# Mutating an antibody Fv against a cyanobacterial papain fold toxin domain

Target, a papain fold toxin domain-containing protein from Cyanophyceae (possibly just one domain of it): MILHIQISTNSQDPIYGRICDDSIGELIATTGHHEGVIIEINDGELVFDNIHHQGITRLNWIQNLYSPILDAGLEFQITETYF

Starting antibody Fv: VH: QVQLQESGPGLVKPSETLSLTCTVSGGSVSDSRHAWGWIRQPPGKGLEWIGSILNETNTGYNPSLKSRVTISVDTSKNQFSLKMNSMTAADTAVYYCARHDLYDDYLSGRTSSSYFQYWGQGTLVTVSS VL: QSALTQPPSVSGAPGQRVAISCTGSSAIFGYGNYVHWYQQLPRTAPKLLIYGTSKRASGVPDRFSGSQSGTSASLVITGLQPEDEADYFCQSRDRILRAVVFGTGTKVTVL

In silico complex, binder last:
Amino acid sequence: MILHIQISTNSQDPIYGRICDDSIGELIATTGHHEGVIIEINDGELVFDNIHHQGITRLNWIQNLYSPILDAGLEFQITETYF
Amino acid sequence: QVQLQESGPGLVKPSETLSLTCTVSGGSVSDSRHAWGWIRQPPGKGLEWIGSILNETNTGYNPSLKSRVTISVDTSKNQFSLKMNSMTAADTAVYYCARHDLYDDYLSGRTSSSYFQYWGQGTLVTVSS
Amino acid sequence: QSALTQPPSVSGAPGQRVAISCTGSSAIFGYGNYVHWYQQLPRTAPKLLIYGTSKRASGVPDRFSGSQSGTSASLVITGLQPEDEADYFCQSRDRILRAVVFGTGTKVTVL
């Protein structure tokens, strides 16, 4: 099973639109959107994106993401869809 | 200049739902650059963040209140609102609406912080039978 | 219960220096968060005083200053004036709880 997963800040403001990946210490988006692919493997599901070529668990992928929206107490909007 | 004004009932019975509205002038609640928040202050006590909203749909709530709080926007009236279910005497407080502004150091692009630049005057809500 | 602790009160004579501490858990300070300060005059809404730890809001006199070191932040008022008698609150964010947090508040009394 293959799913498309999308993360959004619901803002393209130059600051609120930033998304960082704390696992690598880098800014990965400025448009308020980031996305990956969920692929089922032997021991569960992994998320693959342009940063995590070897895969990362869904929980760790979400927990690594930071945006200034979190400083206002807001949450990421998360959408999953079939290919 | 942005101005905010709270409106709603000053008295709520125990177990009932509080409904408050904040009217914004000099700015837009649809402005994607600013979040809009609710804060309360029991008489003689400190400030407690209730929750906030960005772009009509992106919300966040104080975990201690999340199960009974909803914040929403009415863009046609340039307002945002608070609903809080199951009110008790402990919820008696002055309720403020406020606009979030974001401080960004710009040095790393990864550090920011949110503060409240504009506040309404506050409205006292008493929960009493 | 607040994650940011302030002394309940401080006092000073006109012209003196007072300092207000704001101390928090590692969920706040361990993430390098900034601290903001508000002044609340009697029967009024809070008003932004300091943002980004050390930046004065528009119209705030130079006698107000803020700083942050390790596990705490500080608001300093030099040249204390009678009109500075108010409640002062720090504010930051708890990144683990994903909540905006305010300090417990400090009453400044001018003697």

The site combines helical target residues (Q63 and P68 through A72), strand residues (C20 and G25) and loops that include T9 to S11, D13, I15, Y16, R18, D22, Y66 and G73 to E75. Numbering runs sequentially along each chain, with no antibody numbering scheme.

Every structure and binding change here is computed by a model, and none is measured. Each candidate is compared with the parent sequence, the best design up to that point.

## CDR-H2 and the CDR3 loops

True or false: heavy-chain G60R+S113Q is predicted to favor binding relative to the starting design?

Result: False; it is predicted to disfavor binding heavily. In CDR-H2, G60 grazes target G73 and L74, while S113 in CDR-H3 grazes target D71. The candidate cannot be placed reliably on the target, so its new contacts are unknown. Either larger side chain might crowd the interface.

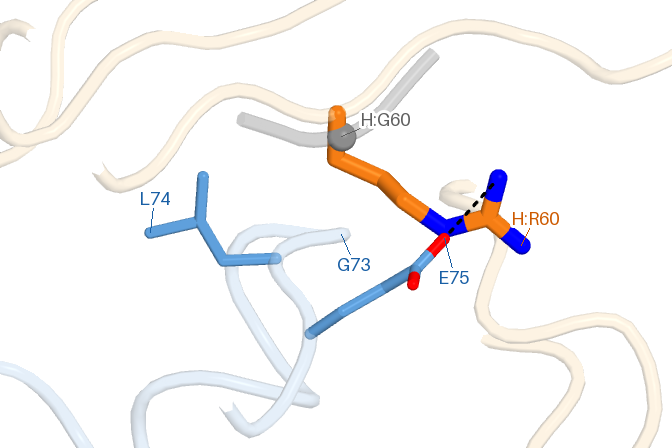
Heavy-chain G60R beside target G73, L74 and E75, with the old side chain gray, the new one orange and target residues blue. The close-ups each come from a single predicted structure, whose polar contacts are dashed; the description keeps to bonds found in a majority of the models.

What would you expect from heavy-chain N55T+N58Y together with light-chain V100N?

Result: Expect much weaker binding. In the parent, the CDR-H2 asparagines hydrogen-bond to the target backbone, N55 at N10 and N58 at T9 and E75, while V100 in CDR-L3 rests against target A72. All these contacts are put at risk together, and without a dependable model of the complex, no single mutation can be blamed.

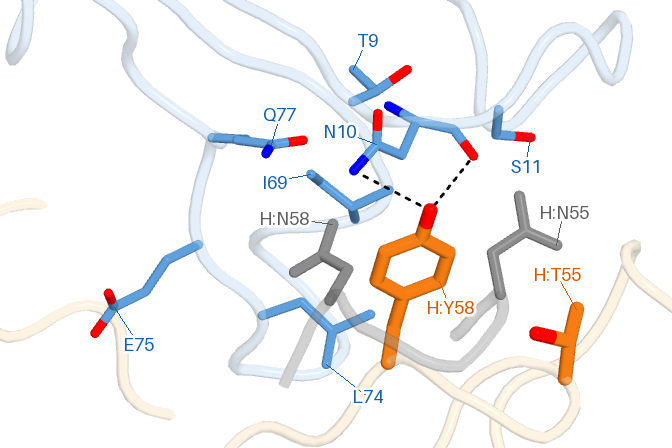
Heavy-chain N55T+N58Y with target T9, N10, S11, I69, L74, E75 and Q77.

Does heavy-chain G109R compromise predicted binding?

Result: No, predicted binding is about the same. This CDR-H3 glycine only brushes target R18 and C20, and the arginine finds no lasting partner. The position seems to have room for a long side chain that contributes little. The parent stays.

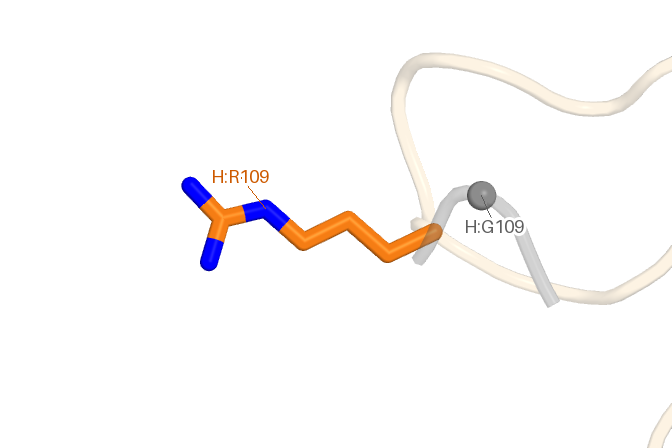
Heavy-chain G109R, with the old binder laid onto the new pose and no target residue near enough to draw.

True or false: heavy-chain N55W would favor binding in the model?

Result: False; predicted binding is essentially unaffected. The hydrogen bonds from N55 to target N10 disappear, and tryptophan makes no consistent contact. Heavy-chain N58 now leans on target N10, while heavy-chain L102 loses target Y16. The N55 bonds appear dispensable, but the parent is kept.

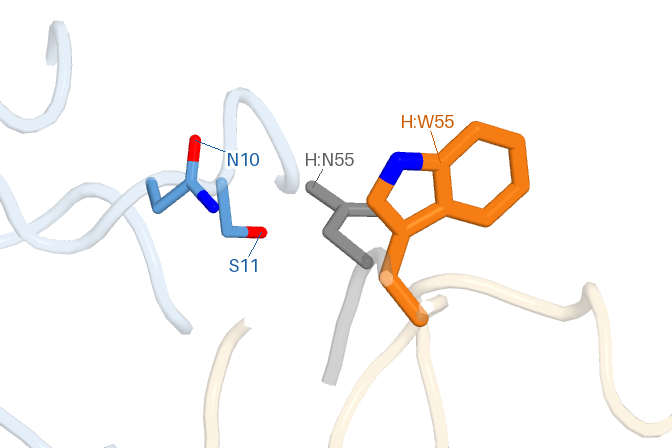
Heavy-chain N55W near target N10 and S11.

What would you expect if heavy-chain G60K were applied?

Result: Expect far weaker binding. Lysine replaces the glycine beside target G73 and L74, and no trustworthy pose emerges. Since this mutation is alone, it suggests that G60R could have been enough to spoil the earlier pair. Target E75 is nearby, but a lack of room or a need for glycine's flexibility may outweigh any charge attraction.

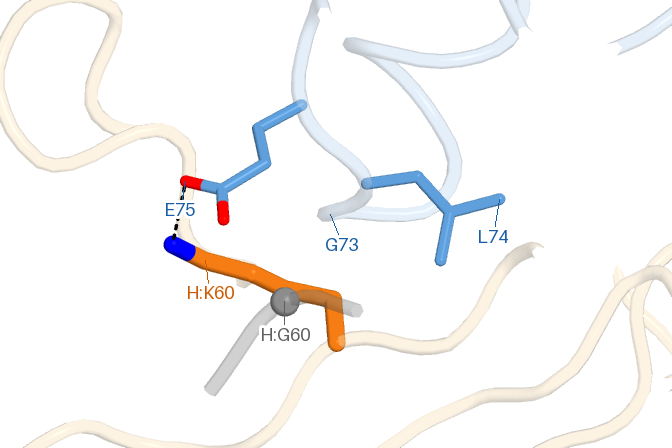
Heavy-chain G60K near target G73, L74 and E75.

Does heavy-chain S32H+N58K+G109D compromise binding in the model?

Result: No, predicted binding is roughly intact. In CDR-H1, position 32 trades a backbone hydrogen bond to target S11 for contact with target D13. K58 loses the bond to target T9, keeps one to the E75 backbone and lies along N10, L74 and E75. D109 reaches target L27, while light-chain R93 loses its packing against target L70. Gains and losses may cancel, and the parent stays.

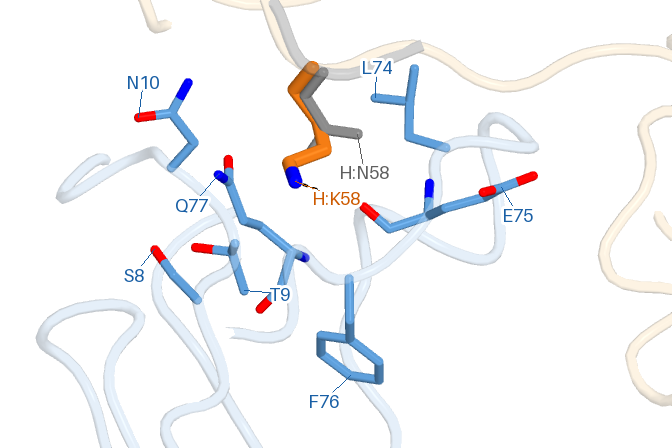
Heavy-chain N58K with target S8, T9, N10 and L74 through Q77.

True or false: heavy-chain I53P+G109A with light-chain R93L is predicted to favor binding?

Result: False; it is predicted to disfavor binding, and the pose is uncertain. Heavy-chain I53 and G109 have only glancing contacts, but R93 in CDR-L3 forms a salt bridge with target D71 and a hydrogen bond to the L70 backbone. Leucine's side chain can do neither, and proline could distort CDR-H2. Either is a plausible cause.

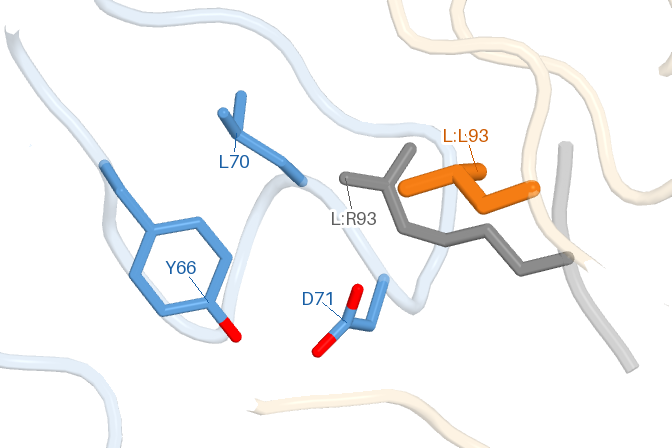
Light-chain R93L with target Y66, L70 and D71.

## CDR-H3 and CDR-H1 at target Y16

What would you expect from heavy-chain L102Y?

Result: Expect stronger binding. The CDR-H3 leucine lies against target I15, Y16 and P68. Tyrosine gives up P68, keeps I15 and Y16, and both touches and hydrogen-bonds to target D13. A ring tipped with a hydroxyl seems to suit this nonpolar patch with an acidic edge, even though heavy-chain R110, S112 and S114 each lose a contact. This candidate becomes the parent sequence.

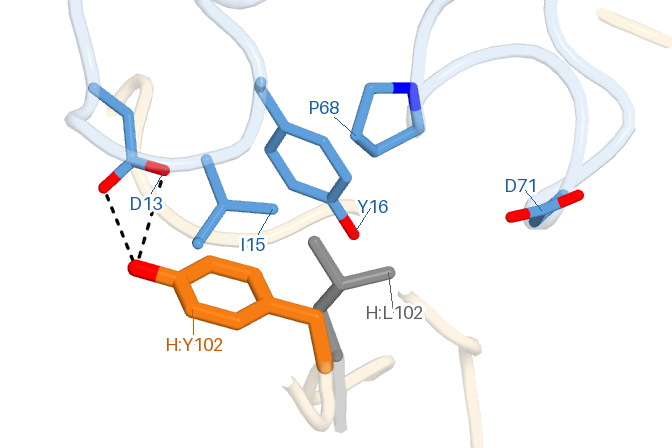
Heavy-chain L102Y with target D13, I15, Y16, P68 and D71.

Does heavy-chain A35I+H100W+G109P compromise predicted binding?

Result: It doesn't; predicted binding strengthens. In CDR-H1, A35 hardly reaches target Y16 and L74, whereas I35 nestles among Y16, I69, A72 and L74. In CDR-H3, W100 covers target D71 as well as A72, and P109 meets target G25. Heavy-chain S52 gains a hydrogen bond to the target A72 backbone, while heavy-chain K66 loses its salt bridge to target E75, among other shifts.

Better filling of nonpolar space is a likely explanation, though the credit cannot be divided. All three mutations enter the parent sequence.

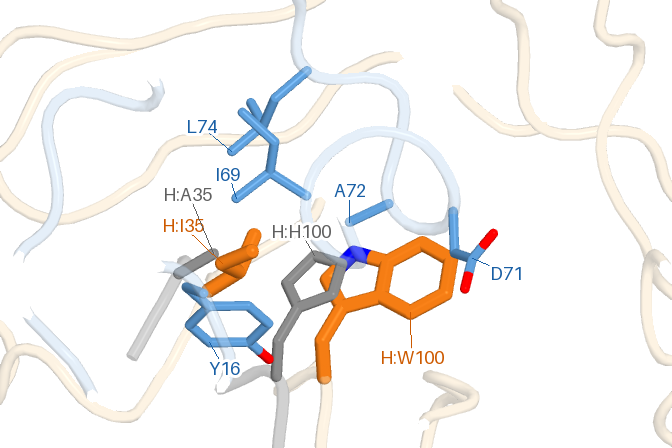
Heavy-chain A35I+H100W with target Y16, I69, D71, A72 and L74.

True or false: heavy-chain H34Y+S113R is predicted to favor binding?

Result: True. Yet position 34 in CDR-H1 only skims target Y16 before and after, and R113 has no stable partner where serine grazed target D71. Elsewhere, heavy-chain R33 gains a backbone hydrogen bond to target Y16 and heavy-chain L54 regains contact with it, while heavy-chain P109 and S112 lose target G25 and P68. The effect may be indirect, as the new side chains' contacts do not explain it. Both mutations are carried forward.

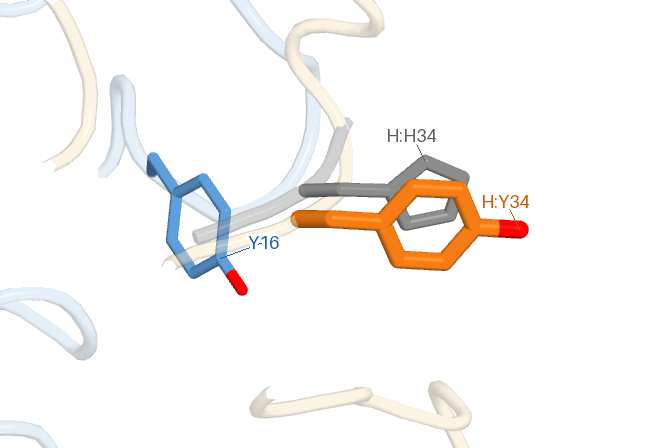
Heavy-chain H34Y beside target Y16.

## The target loops around N10, D13 and L74

What would you expect from heavy-chain T57R+Y102N?

Result: Expect weaker binding. In CDR-H2, T57 has a backbone hydrogen bond to target N10, whereas R57 makes no persistent contact. N102 still touches target I15 and Y16 but loses D13, presumably because it is shorter than tyrosine. Heavy-chain R110 also leaves target Y66. Either mutation could be responsible, and the parent stays.

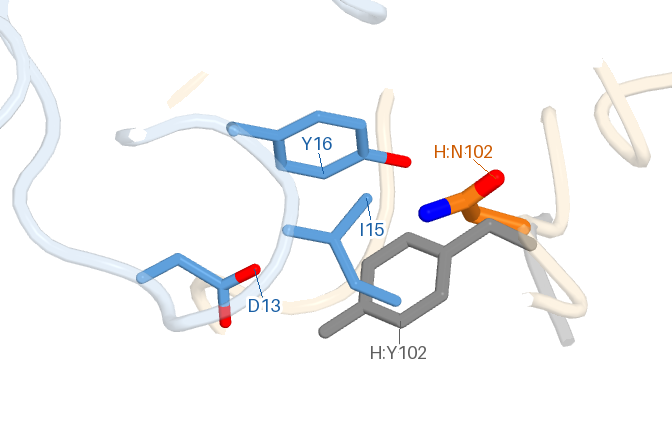
Heavy-chain Y102N with target D13, I15 and Y16.

Does heavy-chain N58F compromise predicted binding?

Result: Yes, predicted binding is compromised. N58 hydrogen-bonds to the target T9 backbone and touches L74. Phenylalanine spreads across target T9, N10, I69 and L74, but its ring cannot supply that bond, and heavy-chain Y102 loses its packing against target D13. Broader contact apparently fails to repay these losses. Lysine was tolerated here in an earlier combination, so asparagine may not be the only option.

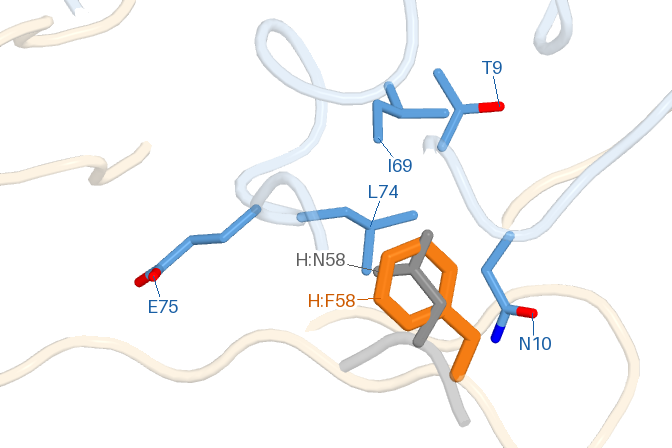
Heavy-chain N58F with target T9, N10, I69, L74 and E75.

True or false: heavy-chain I53V+T59I with light-chain I96L would favor binding in the model?

Result: False; it is predicted to disfavor binding. Both CDR-H2 positions remain marginal to target L74, and position 59 loses its faint contact with E75. In CDR-L3, position 96 loses a similarly faint one with target Q63. Heavy-chain R110 moves against target D22, but heavy-chain L54 and Y102 lose packing against target Y16 and D13. Small shifts in the loops may be the cause.

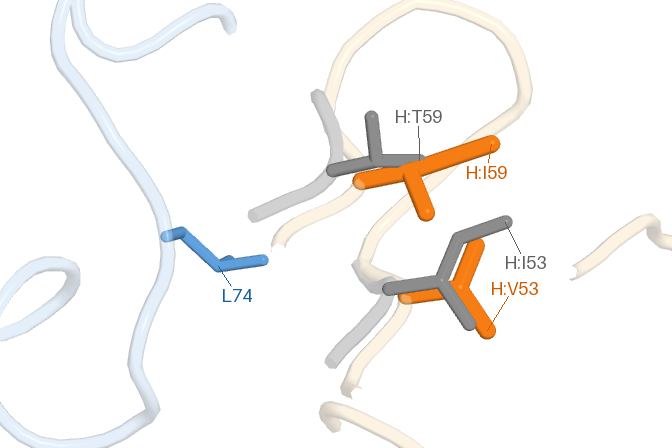
Heavy-chain I53V+T59I near target L74.

What would you expect from heavy-chain T57E with light-chain I96L?

Result: Expect weaker binding. E57 hydrogen-bonds to target N10, replacing threonine's backbone bond, and L96 again loses touch with target Q63. Heavy-chain R110 and S112 gain contacts, but heavy-chain R33 loses its bond to target Y16, and light-chain R93 its packing against target D71. I96L appears in both this candidate and the previous one, but neither isolates its effect.

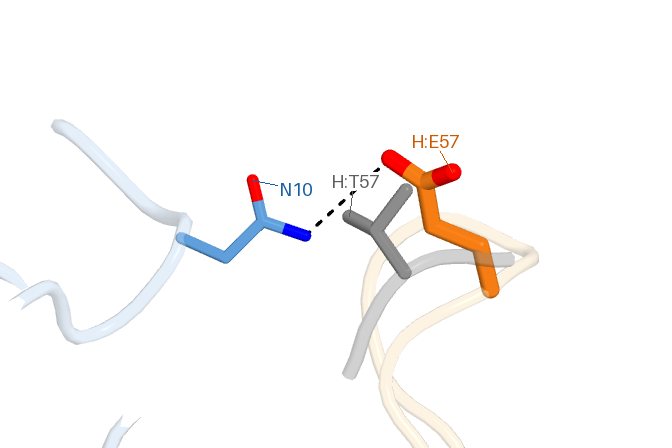
Heavy-chain T57E beside target N10.

## Target A72 and the D13 to R18 loop

Does heavy-chain D104Q with light-chain V100Y compromise predicted binding?

Result: Yes, predicted binding is severely compromised, and the model finds no convincing arrangement. D104 in CDR-H3 touches target I15 and forms a salt bridge with R18, which neutral glutamine cannot make. Light-chain V100 sits against target A72, where tyrosine may be too large. Both explanations remain open.

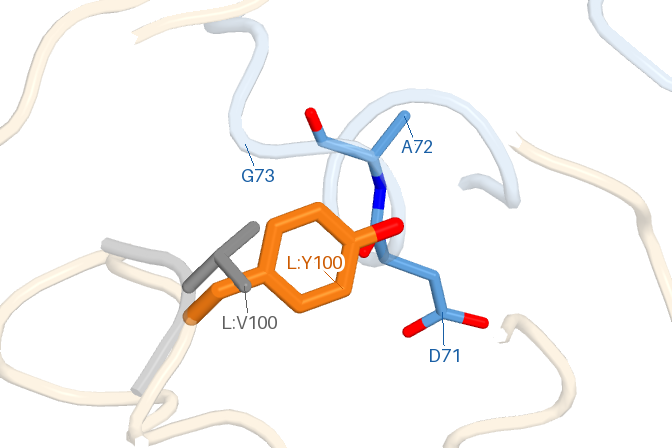
Light-chain V100Y with target D71, A72 and G73.

True or false: heavy-chain R33S+N58Y+Y102K is predicted to favor binding?

Result: False; it is predicted to disfavor binding, despite many new contacts. S33 touches target D13 but lacks R33's backbone bond to Y16. Y58 trades target T9 and L74 for contact with N10 and hydrogen bonds to the backbone of E75, F76 and Q77. K102 keeps target D13, I15 and Y16, now with a salt bridge to D13, while heavy-chain L54 loses target Y16. The looser hold on Y16 may matter, but the contacts give no clear answer.

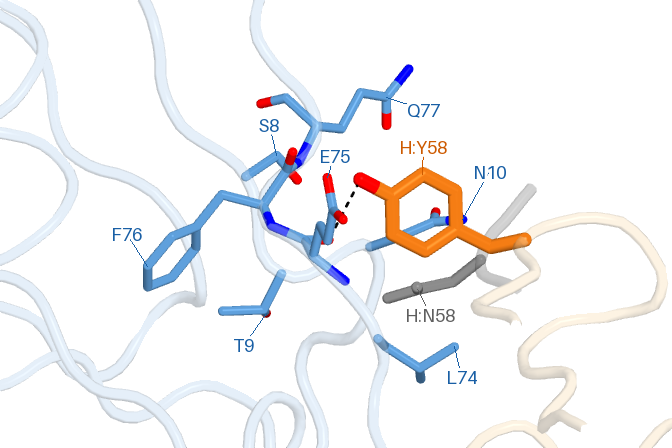
Heavy-chain N58Y with target S8, T9, N10 and L74 through Q77.

What would you expect from heavy-chain W100Y?

Result: Expect weaker binding. Tyrosine still lies against target D71 and A72 and adds a hydrogen bond to the D71 backbone, but heavy-chain Y102 loses its packing against target D13. Tryptophan's larger ring system probably fills this space better and may help position the rest of CDR-H3. The parent keeps W100.

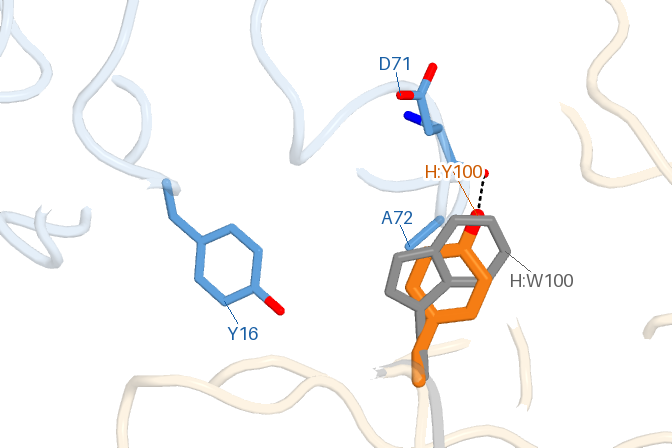
Heavy-chain W100Y with target Y16, D71 and A72.

Does heavy-chain R33W+S108E compromise predicted binding?

Result: Yes, predicted binding falls sharply. W33 lies against target D13 and lacks the backbone bond to Y16. In CDR-H3, S108 grazes target R18, but E108 forms no lasting salt bridge there. Heavy-chain Y102 loses both its packing and its hydrogen bond with target D13, and other CDR-H3 contacts reshuffle. Tryptophan may be displacing Y102, although the pair does not prove it.

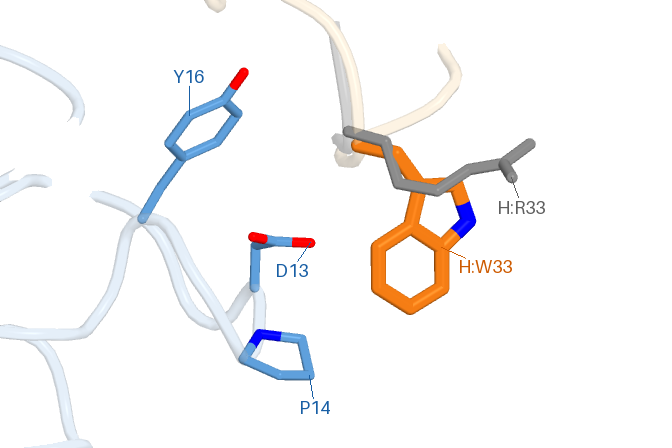
Heavy-chain R33W with target D13, P14 and Y16.

## The whole interface

The best design carries heavy-chain H34Y+A35I+H100W+L102Y+G109P+S113R and an unchanged light chain. Its interface is confidently modelled, and it is predicted to bind far better than the starting design.

Final sequence: VH: QVQLQESGPGLVKPSETLSLTCTVSGGSVSDSRYIWGWIRQPPGKGLEWIGSILNETNTGYNPSLKSRVTISVDTSKNQFSLKMNSMTAADTAVYYCARWDYYDDYLSPRTSRSYFQYWGQGTLVTVSS VL: QSALTQPPSVSGAPGQRVAISCTGSSAIFGYGNYVHWYQQLPRTAPKLLIYGTSKRASGVPDRFSGSQSGTSASLVITGLQPEDEADYFCQSRDRILRAVVFGTGTKVTVL

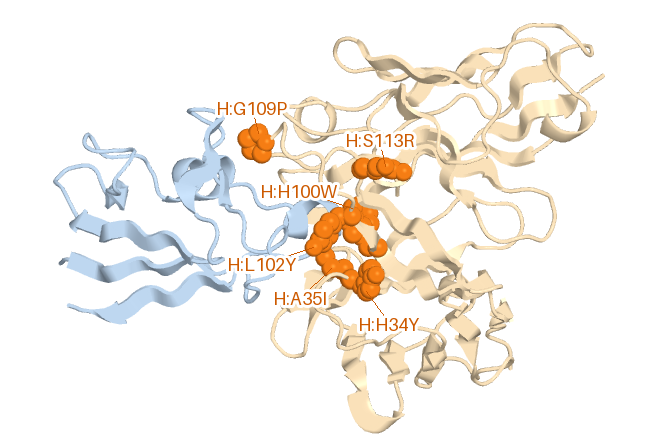
The final complex, with the target pale blue, the binder pale orange and the side chains that differ from the start as orange spheres.

The predictions favor nonpolar side chains over target Y16, A72 and L74, supplied by heavy-chain I35, L54 and W100 and light-chain V100. At heavy-chain 100, tryptophan does better than tyrosine. At heavy-chain 102, they favor tyrosine, whose ring meets target I15 and Y16 while its hydroxyl can reach D13. These two preferences rest on single mutations, whereas heavy-chain Y34, I35, P109 and R113 are supported only in combination.

Around this center, the favored design pairs opposite charges: heavy-chain D104 with target R18, heavy-chain R110 with target D22, light-chain R93 with target D71 and light-chain R98 with target E75. Small polar residues in CDR-H2 hydrogen-bond to the target at T9, N10 and A72. Heavy-chain 55 and 109 appear more forgiving.

The predictions argue against long basic side chains at heavy-chain G60 and aromatic rings at heavy-chain N58. Less directly, they caution against replacing heavy-chain R33, T57 or D104, or light-chain R93, I96 or V100. They favor filling the nonpolar center while preserving the contacts at target D13 and Y16, and often give no reward for extra contacts elsewhere.